# Shaping an antibody interface against the HigA antitoxin

## The target and its site

The target was a HigA family addiction module antitoxin from Desulfovibrionaceae, possibly a single domain of it, and the binder was an antibody Fv.

Target sequence: MDLFQEHPGIELRNIIKQKDMNISEFARMIDVSPSRINEIVHAKRSITLDTAIRLAKALNTTTKYWMEKQVDYDIAQLHS

Starting design: VH: EVQLVESGPGLVQPSQSLSITCTVSGFSETGYTIHWVRQSPGKGLEWLGVIGYAGQTAYNAAFISRLSITKDNSKSQVFFKMNSLQPNDTAVYYCDRKYYNAPGKYYWGQGTLVTVSA VL: DVLMTQSPLSLPVSLGDQASISCRSSQTLNDSYGYRALEWYLQKPGQSPKLLIYKVSNRAYGVPDRFSGSGSGTDFTLKISRVEAEDLGVYYCFQRTRSSGTFGGGTKLEIK

Binding was never measured; every structure and outcome here was computed. Numbering is sequential along each chain. Binder residues are marked VH or VL, and unmarked residues belong to the target.

The site comprised the target's N-terminal loop and nearby helices. VH His35, Trp47 and Tyr100 and VL Phe94 and Arg96 surrounded target Phe4. VH Arg97 formed a salt bridge with Glu6, as did VL Lys55 with Asp72, while CDR-L1 rested against Ile75 and His79. Each variant was made from, and compared with, the best design so far, called the incumbent.

## The heavy-chain loops

Variant 1, VH p.Gly31Asp with VH p.Asn101Asp, was expected to weaken the complex. VH Gly31 had grazed Ile10 and Asn14, and VH Asn101 had grazed Gln5, Glu68 and Lys69. The variant could not be placed reliably on the target, and such faint contacts did not explain the loss.

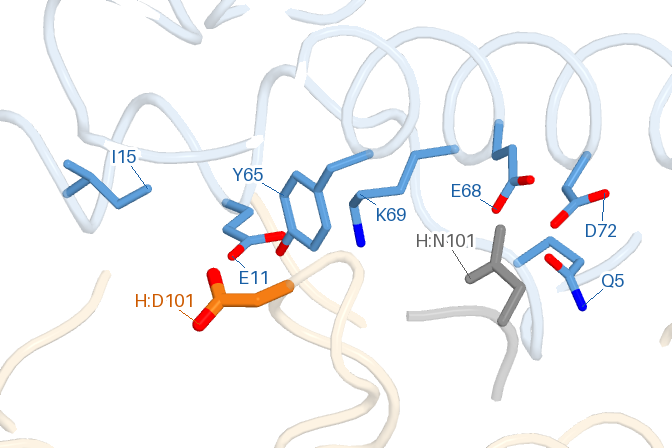
VH p.Asn101Asp overlaid on the earlier pose near Gln5, Glu68 and Lys69, with the old side chain gray, the new one orange and target residues blue. In every panel, a dashed line is a polar contact in that particular model; only those that persist from model to model count as bonds in the text.

In terms of predicted binding, variant 2, VH p.Gly104Arg with VH p.Tyr107Asn, was a step backward. Neither original residue had touched the target consistently, and no dependable pose emerged. The cost may have been indirect, since glycine permits loop conformations that other residues resist.

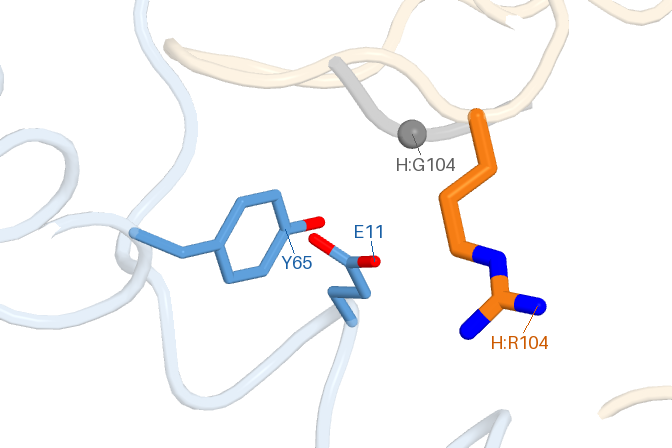
VH p.Gly104Arg overlaid on the earlier pose near Glu11 and Tyr65.

With VH p.Val50Phe and VH p.Tyr100Phe, variant 3 showed reduced target engagement in the model. VH Val50 had packed against Leu3, and VH Tyr100 against Phe4. The new pose was uncertain, leaving both crowding at Leu3 and the missing tyrosine hydroxyl as possible causes.

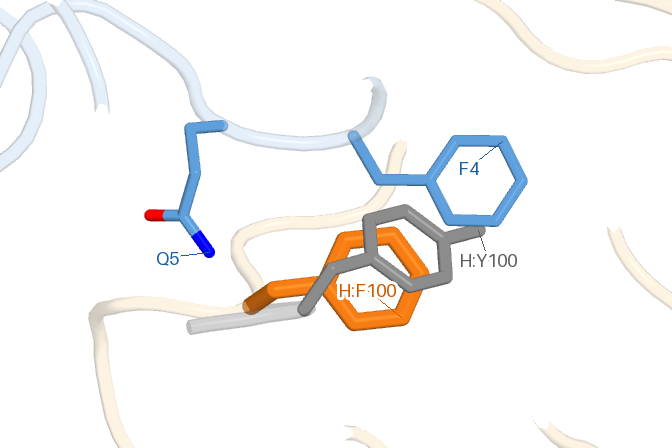
VH p.Tyr100Phe beside Phe4 and Gln5.

The computed effect of variant 4, VH p.Gly26Ile with VH p.Tyr100Phe, was detrimental. VH Gly26 had only brushed Gln18, and the pose was again unresolved. Suspicion fell on the repeated removal of the hydroxyl, although that mutation was not tested alone. The starting design remained the incumbent.

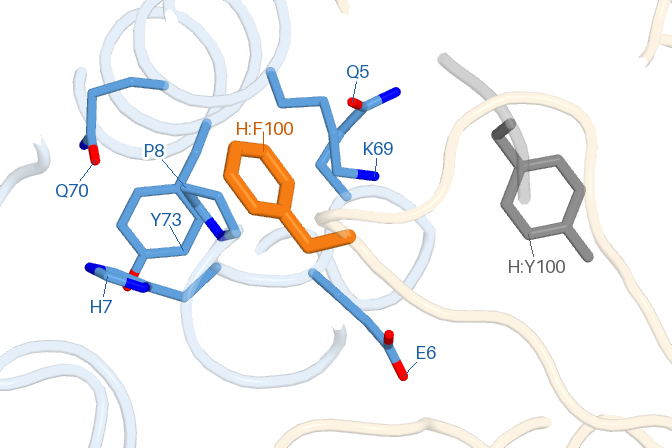
VH p.Tyr100Phe overlaid on the earlier pose near Gln5, Glu6 and Lys69.

## Where both chains meet the target

Variant 5, VH p.Ala102Pro with VL p.Ala37Tyr, was expected to strengthen the complex and became the incumbent. VH Pro102 kept alanine's light contact with Lys69 and also brushed Tyr65; VL position 37 had no persistent contact before or after. Nearby, VL Asp31 reached His79, VL Tyr33 reached Leu78, and VL Tyr35 exchanged packing against His79 for a hydrogen bond to Asp72. Proline may have stiffened CDR-H3, or tyrosine may have repositioned CDR-L1.

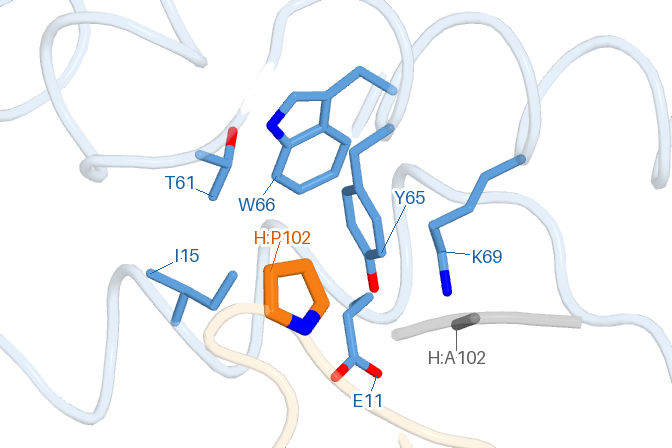
VH p.Ala102Pro near Tyr65, Trp66 and Lys69, with the earlier binder overlaid on the variant's pose.

For predicted binding, variant 6, VH p.Tyr32Arg with VH p.Gln56Glu, was a step back from the incumbent. VH Tyr32 had lightly touched Glu6, and VH Gln56 had lightly touched Leu3. Both mutations introduced charge, but without a trustworthy pose neither could be blamed.

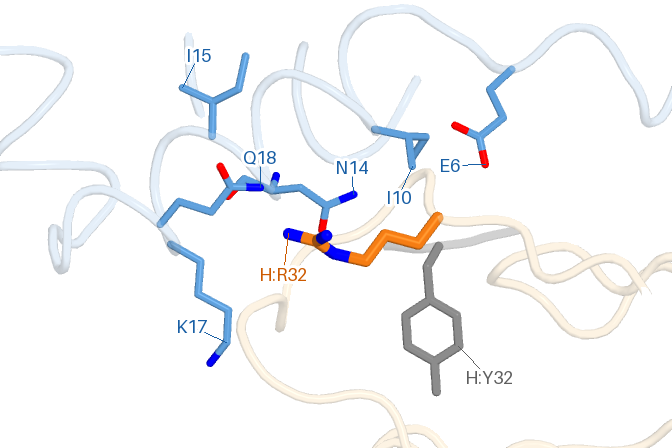
VH p.Tyr32Arg overlaid on the earlier pose near Glu6, Ile10 and Asn14.

Variant 7 combined VH p.Asn101Lys, VL p.Tyr35Trp and VL p.Arg98His, and modelled engagement was greatly reduced. VH Asn101 had packed against Glu11. VL Tyr35 had hydrogen-bonded to Asp72 and leaned on Ile75, while VL Arg98 had lain along Met1, Asp2 and His79, its backbone bonded to that of Leu3. Disturbing these regions together plausibly explained why no convincing pose remained.

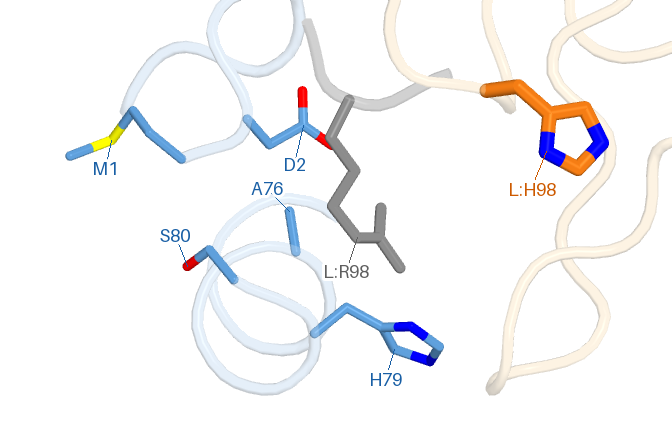
VL p.Arg98His overlaid on the earlier pose near Met1, Asp2 and His79.

The predicted effect of VH p.Thr33Met, VL p.Tyr35Lys and VL p.Tyr37Ser in variant 8 was detrimental. VH Thr33 had held Glu6 through both backbone and hydroxyl, and methionine lacks that hydroxyl. The VL mutations removed the ring lying against Asp72 and Ile75 and another with no stable target contact. Any of these might have mattered, as the new arrangement was uncertain.

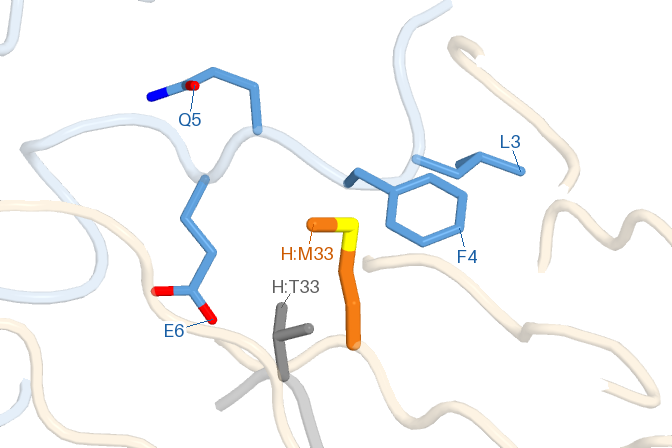
VH p.Thr33Met beside Phe4 and Glu6.

## CDR-H3 and its neighbors

Variant 9, VH p.Gly31Asp with VH p.Pro103Tyr, was expected to leave the complex about as strong and was not retained. Where proline had made no lasting contact, VH Tyr103 packed against Thr61 and Tyr65 and hydrogen-bonded to Thr62. VH Asp31 still grazed Ile10 but no longer Asn14. Either the new contacts were worth little or the aspartate offset them.

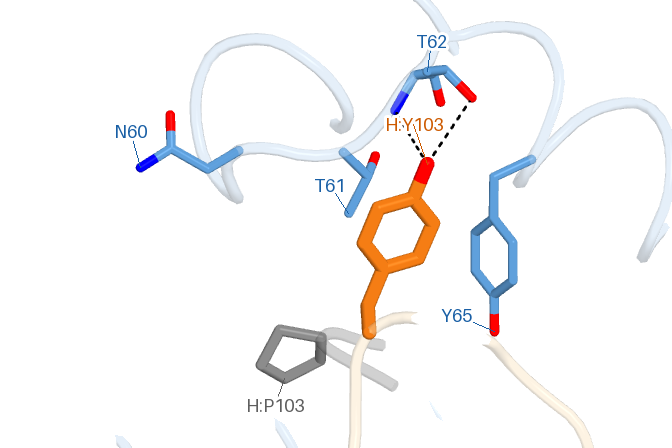
VH p.Pro103Tyr beside Thr61, Thr62 and Tyr65.

In terms of predicted binding, variant 10, VH p.Asn101Asp with VH p.Pro103Tyr, was a large improvement and became the incumbent. VH Tyr103 laid its ring against Thr61 and hydrogen-bonded to the Leu59 backbone, a reach that proline lacked. VH Tyr99 gained packing against Glu11, and the backbones of VH Tyr100 and VH Gly26 bonded to Tyr65 and Gln18, respectively.

VH Asp101, however, placed a negative charge beside Glu11, where asparagine had packed, so its contacts offered no reason for a gain. Both mutations had appeared with other partners without benefit, which suggested that their value depended on context.

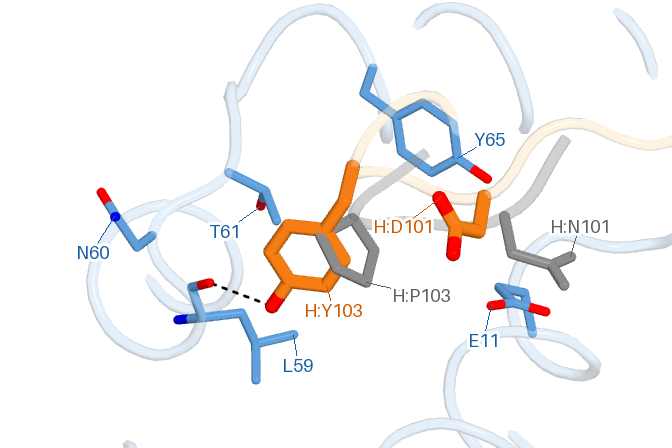
VH p.Asn101Asp and VH p.Pro103Tyr beside Glu11, Leu59 and Thr61.

With VH p.His35Ile and VH p.Tyr99His, variant 11 showed modelled engagement comparable to that of the incumbent, which stayed. VH Ile35 preserved packing against Phe4. VH His99 kept tyrosine's packing and added hydrogen bonds to Glu11, Tyr65 and Lys69. Meanwhile CDR-H1 gained a salt bridge to Arg13 but lost hydrogen bonds to Arg13, Asn14 and Gln18, so the changes may have cancelled.

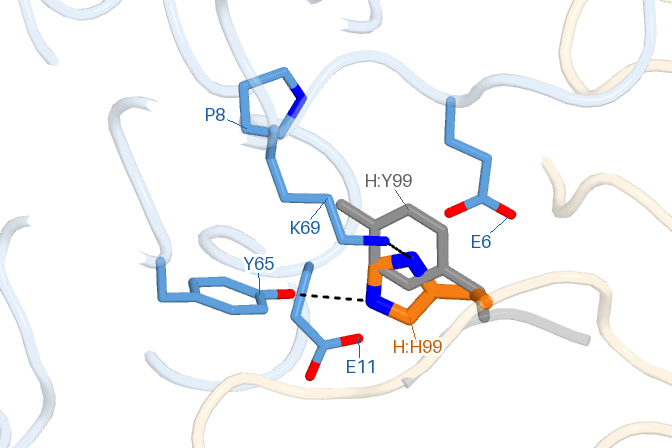
VH p.Tyr99His beside Glu11, Tyr65 and Lys69.

The computed effect of VH p.Asp101Lys, VL p.Tyr33Leu and VL p.Tyr54Met in variant 12 was detrimental. Despite its complementary charge, VH Lys101 merely brushed Glu11 and Tyr65, forming no salt bridge. VL Leu33 packed against His79 instead of Leu78, VL Met54 lost a faint contact with Glu68, and CDR-H1 again shed hydrogen bonds. Removing an apparent repulsion was not enough in this combination.

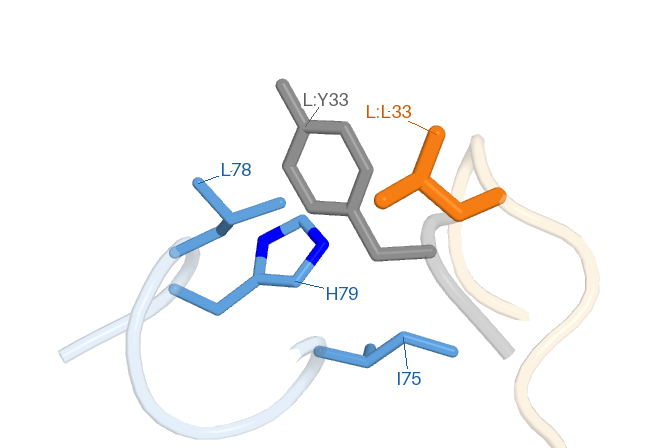
VL p.Tyr33Leu beside Ile75, Leu78 and His79.

## The flanking helices and the N-terminal loop

Variant 13, carrying VH p.Thr30Ile, VL p.Tyr35His and VL p.Arg96Asn, was expected to leave binding essentially unchanged and was set aside. VH Ile30 traded a hydrogen bond to Arg13 for packing against Arg13, Val41 and His42. VL His35 stayed against Ile75 and hydrogen-bonded to Asp72, while VL Asn96 kept contact with Phe4 but gave up a salt bridge to Asp2. These exchanges apparently balanced.

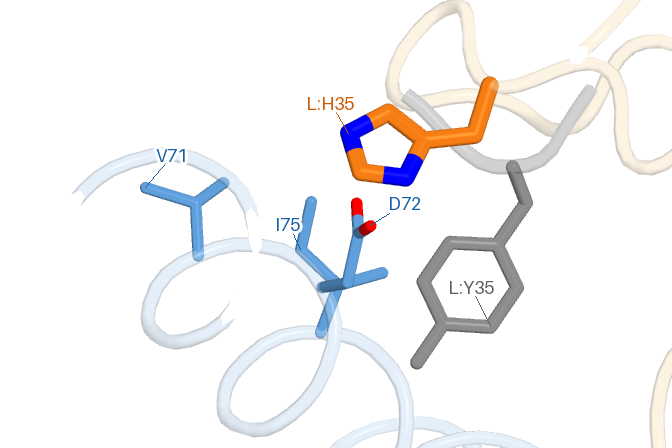
VL p.Tyr35His near Asp72 and Ile75, with the earlier binder overlaid on the variant's pose.

For predicted binding, variant 14, VH p.Ser28Glu with VH p.Lys98Ile, was a step backward. The small VH Ser28 had nestled against Arg13 and hydrogen-bonded to Asn14; the longer glutamate rested on Lys17 instead, and neighboring backbone bonds to Asn14 and Gln18 disappeared. VH Ile98 still packed against Phe4, making CDR-H1 the likelier, though unproven, source of the loss.

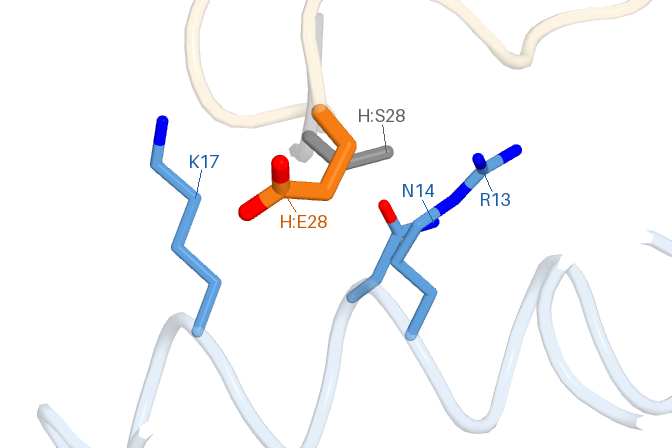
VH p.Ser28Glu beside Arg13, Asn14 and Lys17.

Variant 15 introduced VH p.Tyr53Trp and VL p.Tyr33Trp, and modelled engagement was comparable, so the incumbent stood. VH Trp53 stayed against Ile10 while exchanging Glu6 for Ala43. VL Trp33 left Leu78 to pack against His79 and hydrogen-bond with it. The larger rings seemed to redistribute contacts without net benefit.

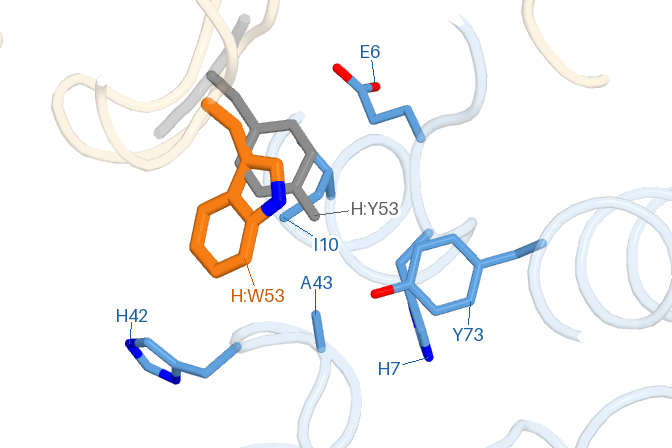
VH p.Tyr53Trp beside Glu6, Ile10 and Ala43.

The predicted effect of VH p.Gln56Glu, VH p.Lys98Met and VL p.Ser100Lys in variant 16 was favorable, and all were kept. VH Glu56 retained Leu3 but lost Met1, and VL Lys100, like serine, only grazed Phe4. VH Met98 packed against Phe4 as lysine had, and its uncharged chain may have suited the ring better. VH Tyr32 gained a hydrogen bond to Asn14 as the VH Ser28 backbone lost its own. No single mutation could be credited.

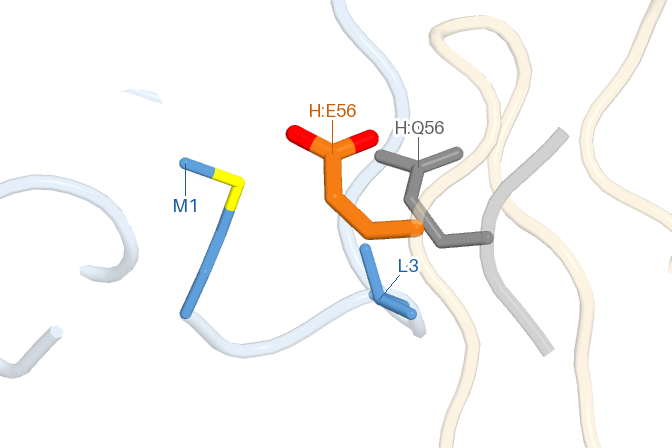
VH p.Gln56Glu beside Met1 and Leu3.

## The whole interface

Variant 16 was the best design overall, predicted to bind far better than the start. It carried p.Gln56Glu, p.Lys98Met, p.Asn101Asp, p.Ala102Pro and p.Pro103Tyr in VH, and p.Ala37Tyr and p.Ser100Lys in VL.

Final design: VH: EVQLVESGPGLVQPSQSLSITCTVSGFSETGYTIHWVRQSPGKGLEWLGVIGYAGETAYNAAFISRLSITKDNSKSQVFFKMNSLQPNDTAVYYCDRMYYDPYGKYYWGQGTLVTVSA VL: DVLMTQSPLSLPVSLGDQASISCRSSQTLNDSYGYRYLEWYLQKPGQSPKLLIYKVSNRAYGVPDRFSGSGSGTDFTLKISRVEAEDLGVYYCFQRTRSKGTFGGGTKLEIK

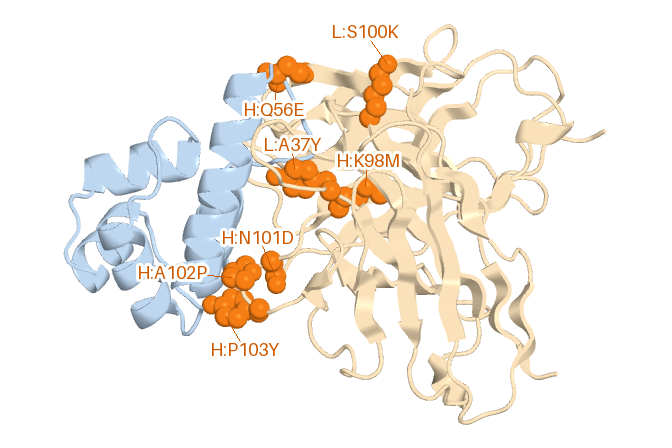
The final complex, with the target pale blue, the binder pale orange and side chains that differ from the start as orange spheres.

The predictions favored a largely aromatic and nonpolar enclosure for target Phe4, including VH Trp47, VH Met98 and VL Phe94, with compact VH Val50 against Leu3. Acidic target residues suited cations and hydroxyls: VH Arg97 for Glu6 and Glu11, VH Thr33 for Glu6, and VL Lys55 and VL Tyr37 for Asp72. In CDR-H3, the favored combination was VH Asp101, VH Pro102 packed against Ile15, Tyr65 and Trp66, and VH Tyr103 reaching Leu59 and Thr61.

Alternative rings were tolerated at VH positions 53 and 99 and VL position 33. Although mutations were only tested in groups, the predictions argued against removing the hydroxyls of VH Thr33 or VH Tyr100, replacing VH Gly26 or VH Gly104 with bulky residues, and placing glutamate at VH position 28 or lysine at VH position 101.